Designing an antibody against a Mycolicibacterium DUF222 protein

The target is a DUF222 domain-containing protein from Mycolicibacterium: MDGSDVQAAVRTLRAAFDEAAAGRLDLLTADQLFAVLDDVHALACRLPALRHRLVARLQVETSPGDLGARSWREALRVRYRLSGGAANRWLTQAEAFGPRGP

The starting antibody Fv, numbered sequentially along each chain, is: VH: QVQLPESGPRLVKPSETLSLTCSVSGESITSGYDEWTWIRQHPGKGLEWIGNIDQGEDTDYSPSLKTRLTISIDTSKNQFYLRLNSATAADTAVYYCARTGGYGYDDDNPYWIMDVWGQGTTVTVSS VL: DIVMTQSPLSLPVTPGEPASISCRSSQSLNIFDENDYLDWYLQKPGQSPQLLIYLASNRFSGVPDRFSGSGSGTYFTLKISRVEAEDVGVYYCMQDLYSPPTFGQGTKVEIK

Backbone model:
């Protein structure tokens, strides 16, 4: 899957999730509720790895200066309204898990 | 041992600038990913985060204070500073400096916490 | 800003008995992460705050085993298995995921 396919896939995932999250849960059987819960759990377990890879790739493709920031910490902090510590954690996790991790 | 004594005038007149210094000892203020943080506590009240600065001068300020607030750093003196313009009685508080230090850096899941605090200094804003 | 709500605000305790403090956040403190960005601090009378628990459940270095933290998402609990006289003071939860970092109102623990 190339770069344009990745963006399209994530947009499709978000749209489908928004539709599912607005759905009526009281219409589901217990078996159906577990099936949905299993899929949500599996997805949630994989999201951090994608974030690490995206943050690592951003540091290759651009710079804080190009984004109007003094540091990657500032760039992430402002864009995502993170604390400095949370932004630093994203950066440190990307360094540890990005190019080497899943 | 890292220590963070606060210093500055204990009495500030209304409309004047509240200025405090945090002197860092036992560690260089240019260490790694550390953030240098100001916290305050109003009389009989809880803790309020004011803002922080890192060695690259990236500042983050509490929105409620942002228009009056400047935090700065002087790496040659191993100090960081708080300036709060246009002081009012509502700024009367105990002011703490703190280090927000990186922890578990060799682990897969590092974190940042306020692990070292100064002893606090009381500032009264009064005519 | 993320609102942190502690309960109770005042907690008289008998030494040797357990104590429990809850903290609720207005938003989830977990975002694509294996950890919750919730810390607990103790401010003993006349002292600066000191860190007890970080990332919801990890004891900071030197903190006695009688302190434990738990919870996830928007609801967190600090427990003291057997309160000692030195444990009196005000306990604060704090979120450090979103700027500005915010504290709960504090829970004053005192010997009855």
């Amino acid at each position: 899957m190339d770069g344009s396919d990745v963006q399209a896939a994530v947009r499709t995932l978000r749209a489908a999730f928004d539709e599912a999250a607005a759905g009526r849960l009281d219409l589901l059987t217990a078996d159906q509720l577990f099936a949905v819960l299993d899929d949500v759990h599996a997805l949630a377990c994989r999201l951090p790895a994608l974030r690490h890879r995206l943050v690592a790739r951003l540091q290759v493709e651009t710079s804080p200066g190009d984004l109007g920031a003094r540091s990657w910490r500032e760039a992430l902090r402002v864009r995502y309204r993170l604390s400095g510590g949370a932004a630093n954690r994203w950066l440190t996790q990307a360094e540890a898990f990005g190019p080497r991790g899943p | 041992q890292v220590q963070l004594p606060e210093s500055g005038p204990r009495l500030v007149k209304p409309s004047e600038t509240l200025s405090l210094t945090c002197s860092v000892s036992g560690e260089s203020i240019t260490s790694g990913y550390d953030e240098w943080t100001w916290i305050r506590q109003h009389p009989g009240k809880g803790l309020e985060w004011i803002g922080n600065i890192d060695q690259g001068e990236d500042t983050d300020y509490s929105p409620s204070l942002k228009t009056r607030l400047t935090i700065s750093i002087d790496t040659s003196k191993n100090q960081f500073y708080l300036r709060l313009n246009s002081a009012t009685a509502a700024d009367t508080a105990v002011y703490y400096c703190a280090r927000t230090g990186g922890y578990g850096y060799d682990d897969d899941n590092p974190y940042w916490i306020m692990d070292v605090w100064g002893q606090g200094t009381t500032v009264t804003v009064s005519s | 800003d993320i609102v942190m709500t502690q309960s109770p605000l005042s907690l008289p305790v008998t030494p040797g008995e357990p104590a429990s403090i809850s903290c609720r956040s207005s938003q989830s403190l977990n975002i694509f992460d294996e950890n919750d960005y919730l810390d607990w601090y103790l401010q003993k009378p006349g002292q600066s705050p000191q860190l007890l628990i970080y990332l919801a459940s990890n004891r900071f270095s030197g903190v006695p085993d009688r302190f434990s933290g738990s919870g996830s998402g928007t609801y967190f609990t600090l427990k003291i298995s057997r309160v000692e006289a030195e444990d009196v003071g005000v306990y604060y939860c704090m979120q450090d995921l979103y700027s500005p970092p915010t504290f709960g109102q504090g829970t004053k623990v005192e010997i009855k």

All structures and mutation effects here are computed predictions, not measurements.

Problem. The first design puts leucine in place of VH Trp112, which lies against target Gly85, Asn88 and Arg89, and glutamine in place of VL Asp96, which hydrogen-bonds to target Ser83. How would it fare against its parent, the best design so far?

Solution. Likely far worse. No reliable bound structure emerges, so new contacts are unknown. Losing the broad ring or the short hydrogen-bonding acid could be responsible.

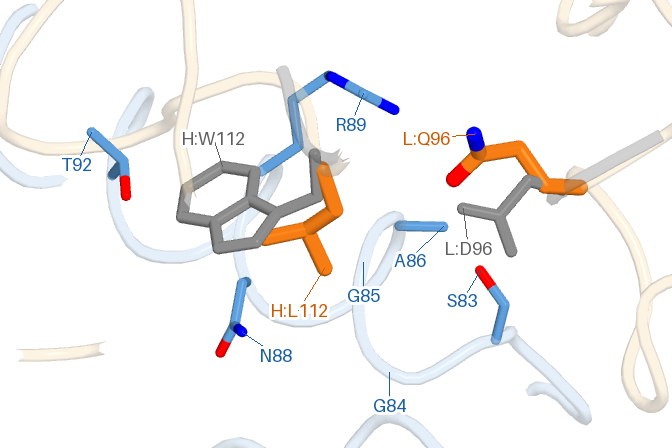
Leucine at VH 112 and glutamine at VL 96 are overlaid on the parent's pose near target Ser83, Asn88 and Arg89, with old side chains gray, new ones orange and target residues blue. Only one of the repeated predictions is pictured each time, with dashes for its possible hydrogen bonds; a bond that most other predictions lack is treated as absent in the text.

Problem. Histidine goes in place of VH Gln55, which has no lasting target contact, and leucine in place of VH Asp108, which rests on target Phe97. Does the antibody hold on any differently?

Solution. Yes, it is predicted to hold better, and this design becomes the parent. His55 makes no lasting contact either, while Leu108 meets Phe97, plausibly suiting an aromatic ring better than a charge does. VH Tyr111 and VL Asp33 also gain contacts with target Arg89. Neither mutation is tested alone.

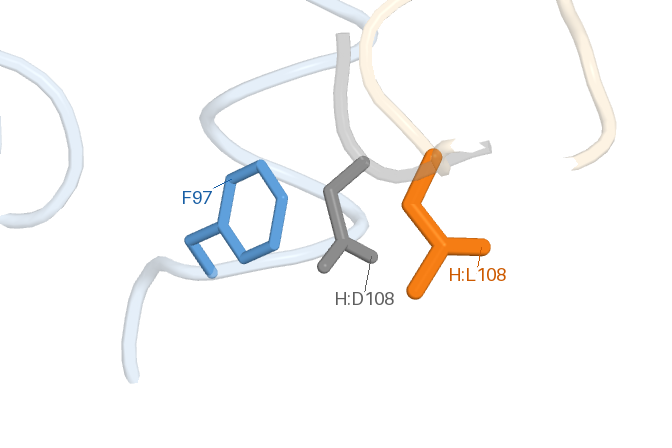
Leucine in place of VH Asp108 is shown with target Phe97.

Problem. VH Asp58 forms salt bridges with target Arg73 and Arg77, though it sits near the like-charged Glu74. VL Tyr37 contacts target Ala86 and hydrogen-bonds to Arg89. With tyrosine in place of Asp58 and valine in place of Tyr37, is the effect on affinity positive, negative or null?

Solution. Strongly negative, by prediction, with no dependable pose. Both replacements remove groups that engage arginines, probably outweighing any relief of repulsion.

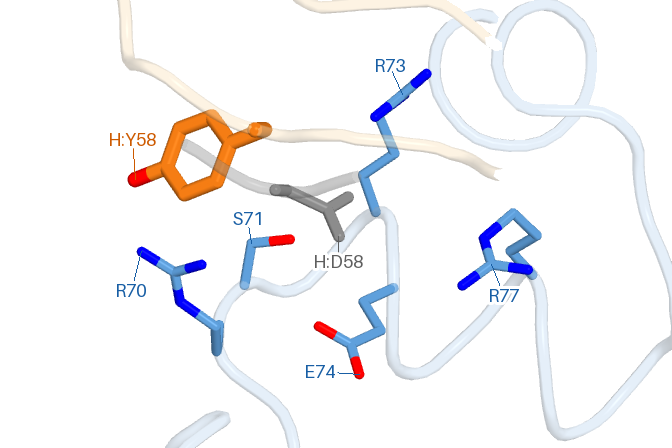
Tyrosine in place of VH Asp58 is shown with target Arg73, Glu74 and Arg77.

Problem. VH Gly56 grazes target Arg70, and VL Phe32 leans on target Arg51. Do tyrosine in place of Gly56 and leucine in place of Phe32 strengthen binding?

Solution. Yes, predicted binding strengthens, and both carry forward into the new parent. Tyr56 reaches target Ser71, and Leu32 touches target Leu47 as well as Arg51. Added surface contact at either position may explain the gain.

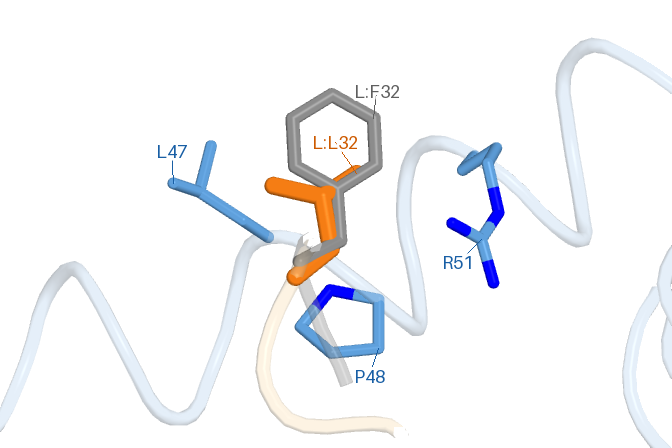
Leucine in place of VL Phe32 is shown with target Leu47, Pro48 and Arg51.

Problem. What is the net effect of glycine in place of VH Glu57, which forms a salt bridge with target Arg70, and valine in place of VH Tyr103, which has no regular target contact?

Solution. A net loss in predicted binding, so the parent stays. Gly57 offers Arg70 only a backbone hydrogen bond, and Val103 remains out of contact. Despite small gains elsewhere, VH Asn109 loses target Gln93 and Phe97, suggesting that the third VH binding loop has shifted.

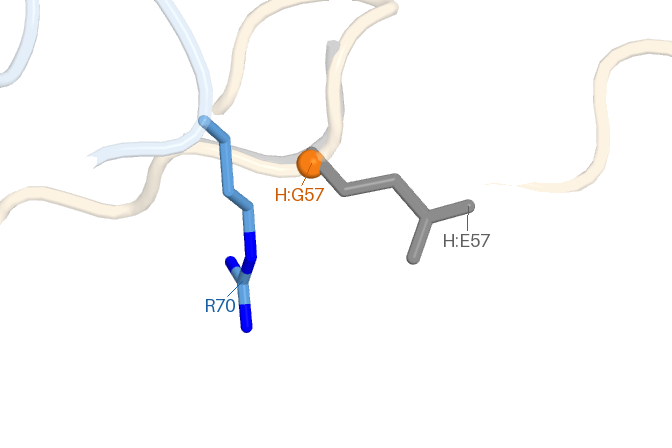
Glycine in place of VH Glu57 is shown with target Arg70.

Problem. VH Trp112 covers target Gly85, Asn88, Arg89 and Thr92, while VL Leu97 bonds backbone to backbone with target Ser83. How would arginine in place of Trp112 and alanine in place of Leu97 fare?

Solution. Likely far worse than the parent. Ala97 keeps the backbone bond, but Arg112 only skims the patch, and VH Leu108, VH Asn109 and VL Leu32 lose contacts. A flexible positive side chain beside Arg89 is probably a poor substitute for a flat ring.

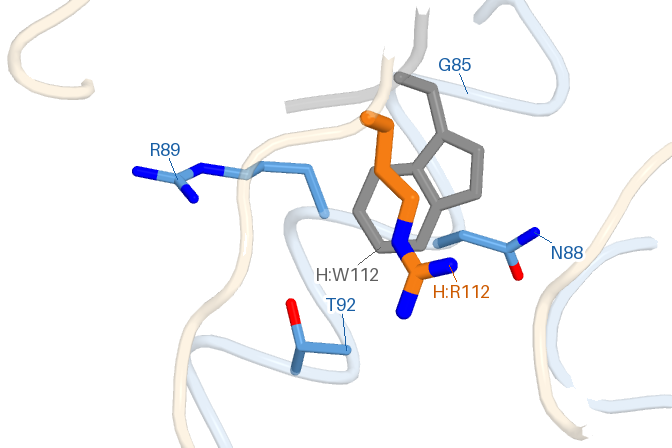
Arginine in place of VH Trp112 is shown with target Gly85, Asn88, Arg89 and Thr92.

Problem. VL Asp33 brushes target Ala44, and VL Glu34 forms a salt bridge with target Arg51. With glutamate in place of Asp33 and glycine in place of Glu34, does the hold change?

Solution. Yes, the predicted hold weakens greatly, and no credible pose remains. Glycine removes a charge partner for Arg51 and may loosen the loop, though the longer acid at 33 could also contribute.

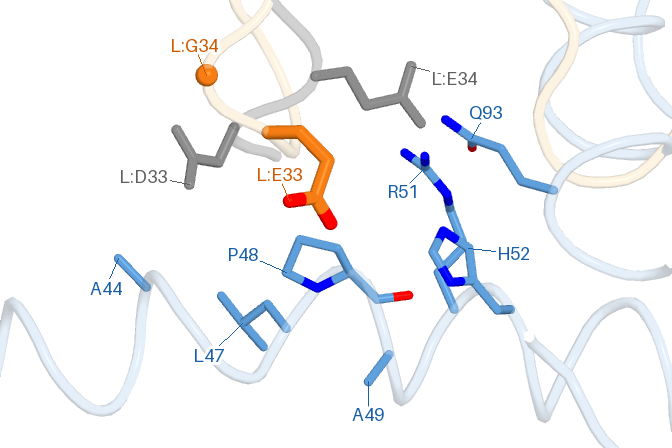
Glutamate at VL 33 and glycine at VL 34 are overlaid on the parent's pose near target Ala44 and Arg51.

Problem. Threonine goes in place of VH Trp112, which spans the target's Asn88 and Arg89 patch, and arginine in place of VL Asp96, partner of target Ser83. Is the effect positive, negative or null?

Solution. Strongly negative for predicted affinity, with the binding arrangement uncertain. Threonine is presumably too small to cover the patch, and arginine brings positive charge toward an arginine-rich surface.

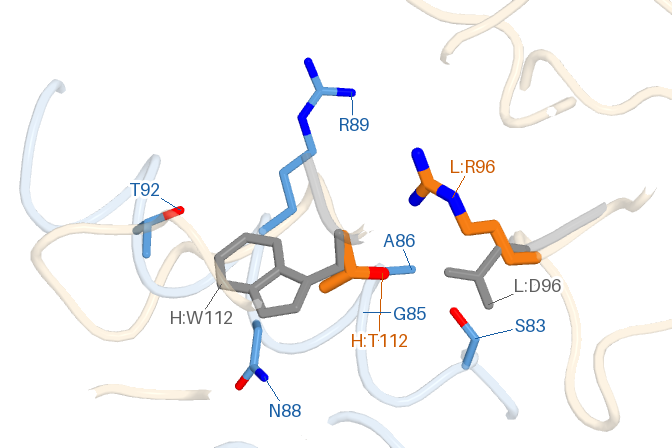
Threonine at VH 112 and arginine at VL 96 are overlaid on the parent's pose near target Ser83, Asn88 and Arg89.

Problem. VH Glu35 forms a salt bridge with target Arg73, touches Gly84 and hydrogen-bonds to the Gly85 backbone. VH Glu57 pairs with target Arg70. Do valine in place of Glu35 and aspartate in place of Glu57 strengthen binding?

Solution. No, modelled binding gets much weaker. Val35 merely touches Arg73, Asp57 bonds to Arg70 only through its backbone, and VH Asn109 loses contacts. Both salt bridges disappear, suggesting that reach matters alongside charge.

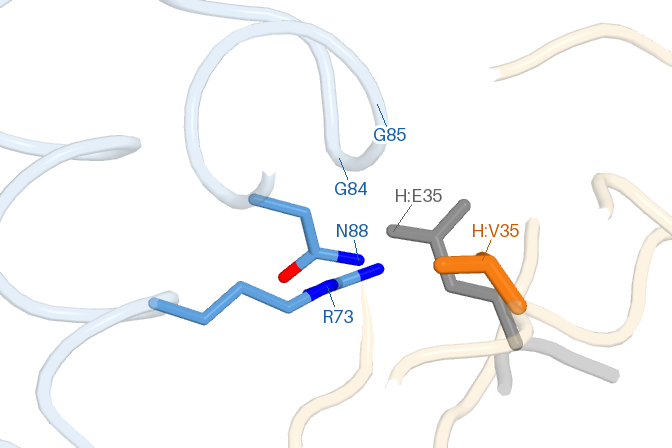
Valine in place of VH Glu35 is shown with target Arg73, Gly84 and Gly85.

Problem. VL Asp33 lightly contacts target Ala44, and VL Leu97 shares a backbone bond with target Ser83. What is the net effect of serine in place of Asp33 and phenylalanine in place of Leu97?

Solution. A large predicted loss. Ser33 settles against Ala44, and Phe97 keeps the bond while adding target Leu82 and Ala86, but VL Tyr98 loses Leu82. The ring may displace its neighbor, though the contacts do not explain so large a drop.

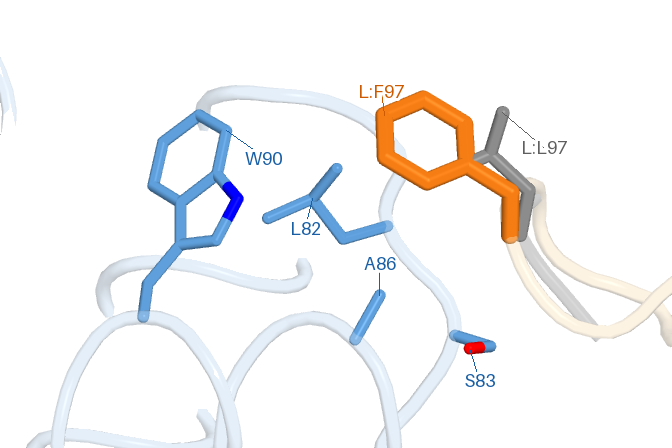
Phenylalanine in place of VL Leu97 is shown with target Leu82, Ser83 and Ala86.

Problem. VH Tyr56 rests on target Ser71, and VL Glu34 pairs with target Arg51. How would glutamate in place of Tyr56 and glycine in place of Glu34 fare?

Solution. Likely far worse, with no trustworthy pose. Both designs containing Gly34 fall sharply, which points toward Glu34, but losing the tyrosine may matter too.

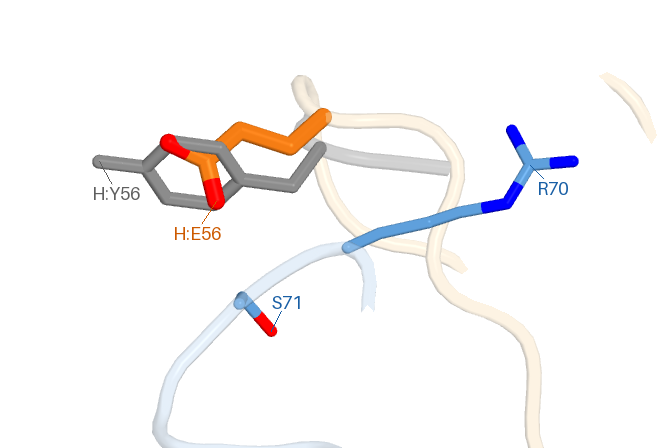
Glutamate in place of VH Tyr56 is overlaid on the parent's pose near target Arg70 and Ser71.

Problem. VH Asp54 skirts target Ser71 and Arg73, and VH Trp112 lies across target Gly85, Asn88, Arg89 and Thr92. Do serine in place of Asp54 and glutamate in place of Trp112 alter the hold?

Solution. Yes, the antibody is expected to lose much of its hold, and cannot be placed reliably. Even an acid near Arg89 seems unable to replace the ring's broad surface, although removing Asp54 may share the blame.

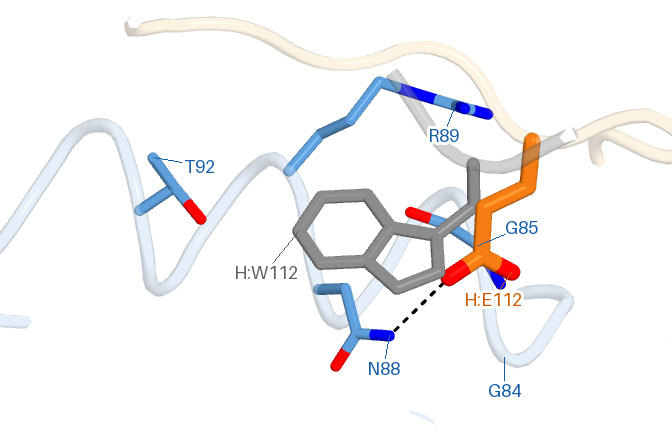
Glutamate in place of VH Trp112 is shown with target Gly85, Asn88, Arg89 and Thr92.

Problem. VH Tyr33 contacts target Asn88, Leu91 and Thr92, and VH Pro110 touches Thr92. Their backbones bond to Asn88 and Arg89, respectively. Are glutamine in place of Tyr33 and tyrosine in place of Pro110 together positive, negative or null?

Solution. Negative, as modelled. Both backbone bonds survive, but the side-chain packing goes, as do hydrogen bonds from VH Glu35, Asp58 and Asn109. The original rings probably help seat the loops against this helix.

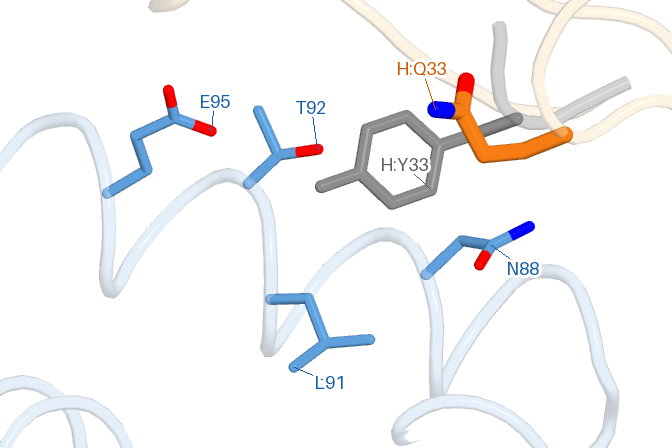
Glutamine in place of VH Tyr33 is shown with target Asn88, Leu91 and Thr92.

Problem. VH Tyr56 touches target Ser71, while VH Asn109 hydrogen-bonds to target Arg89 and Gln93 and contacts Phe97. Do tryptophan in place of Tyr56 and serine in place of Asn109 strengthen binding?

Solution. No, predicted binding gets weaker. Trp56 retains Ser71, but Ser109 scarcely reaches its partners, and VH Pro110 loses its backbone bond to Arg89. Serine is probably too short to do the amide's work.

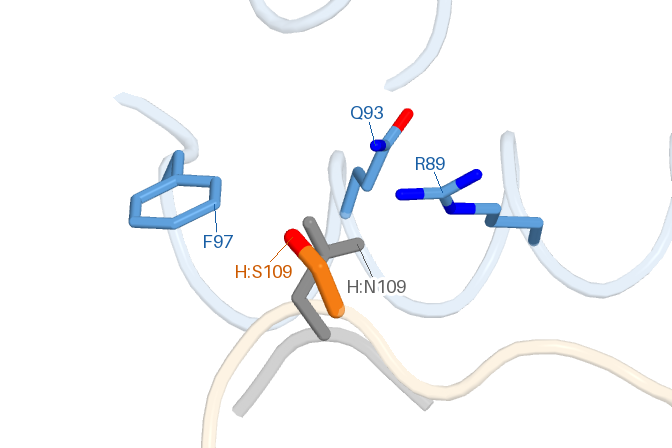
Serine in place of VH Asn109 is shown with target Arg89, Gln93 and Phe97.

Problem. VL Ile31 grazes target Arg51 and Trp90, and VL Asn35 hydrogen-bonds to target Arg89. What is the net effect of aspartate in place of both?

Solution. A net gain in predicted binding, making this design the parent. Asp31 forms a salt bridge with Arg51, Asp35 forms one with Arg89, and VH Asn109 adds a backbone bond to Arg89. Matching the target's positive charges is the likely reason, though each mutation's share is unknown.

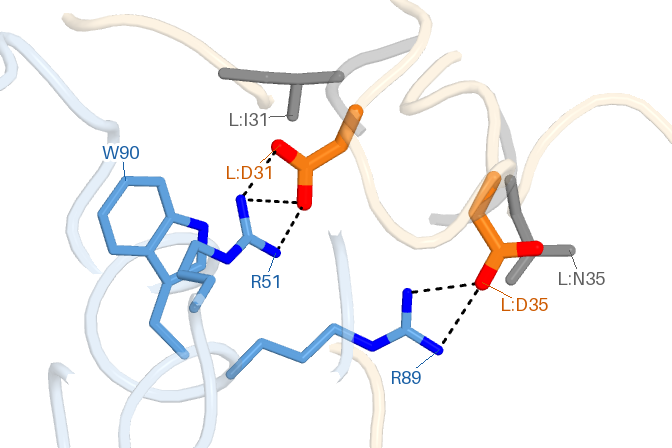
Aspartates in place of VL Ile31 and Asn35 are shown with target Arg51, Arg89 and Trp90.

Problem. VH Glu57 now only brushes target Arg70, and VH Ile113 has no persistent target contact. How would glycine in place of Glu57 and alanine in place of Ile113 fare?

Solution. Likely far worse than the parent. Gly57 makes a backbone bond to Arg70, and Ala113 stays off the target. VH Tyr33 and Asp54 gain contacts, but VH Asn109 loses Gln93 and its backbone bond to Arg89. Asn109 suffers in every design replacing Glu57, hinting at an indirect effect.

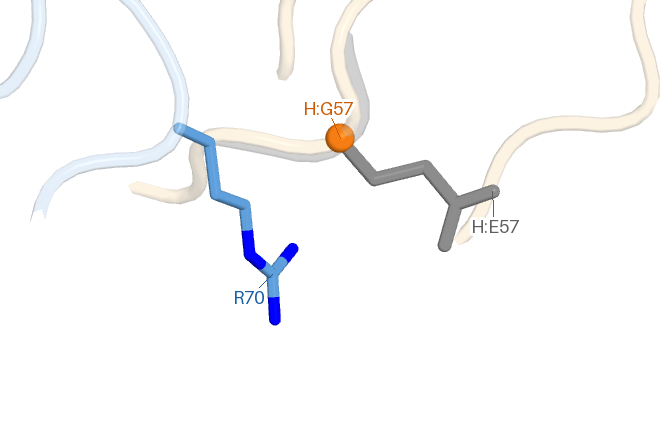
Glycine in place of VH Glu57 is shown with target Arg70.

The best design carries VH His55, Tyr56 and Leu108 with VL Asp31, Leu32 and Asp35. It has a confidently modelled interface and is predicted to bind far better than the starting antibody: VH: QVQLPESGPRLVKPSETLSLTCSVSGESITSGYDEWTWIRQHPGKGLEWIGNIDHYEDTDYSPSLKTRLTISIDTSKNQFYLRLNSATAADTAVYYCARTGGYGYDDLNPYWIMDVWGQGTTVTVSS VL: DIVMTQSPLSLPVTPGEPASISCRSSQSLNDLDEDDYLDWYLQKPGQSPQLLIYLASNRFSGVPDRFSGSGSGTYFTLKISRVEAEDVGVYYCMQDLYSPPTFGQGTKVEIK

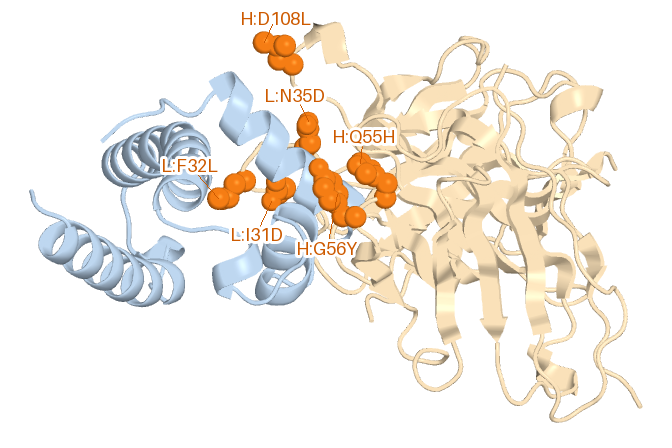
The final complex shows the target in pale blue, the antibody in pale orange and side chains differing from the start as orange spheres.

The predictions favor acids facing the target's arginines: VH Glu35, Asp54, Asp58 and Asp60 around Arg73 and Arg77, VL Asp31 at Arg51, and VL Asp33 and Asp35 at Arg89. They also favor keeping VH Glu57 and VL Glu34.

Among these charges, the favored designs have tryptophan at VH 112 across target Gly85, Asn88, Arg89 and Thr92, and leucines at VH 108 and VL 32 against target Phe97 and Leu47. Rings at VH Tyr33, Tyr56 and Pro110 and VL Tyr37 add contact. VH Asn109 supplies hydrogen bonds to target Arg89 and Gln93, while VL Asp96, Leu97 and Ser99 bond to the target loop from Arg81 to Ser83.

The predictions disfavor replacing VH Trp112, adding positive charge, or shortening side chains that reach polar partners. Because every design pairs mutations, these preferences for single positions remain inferences.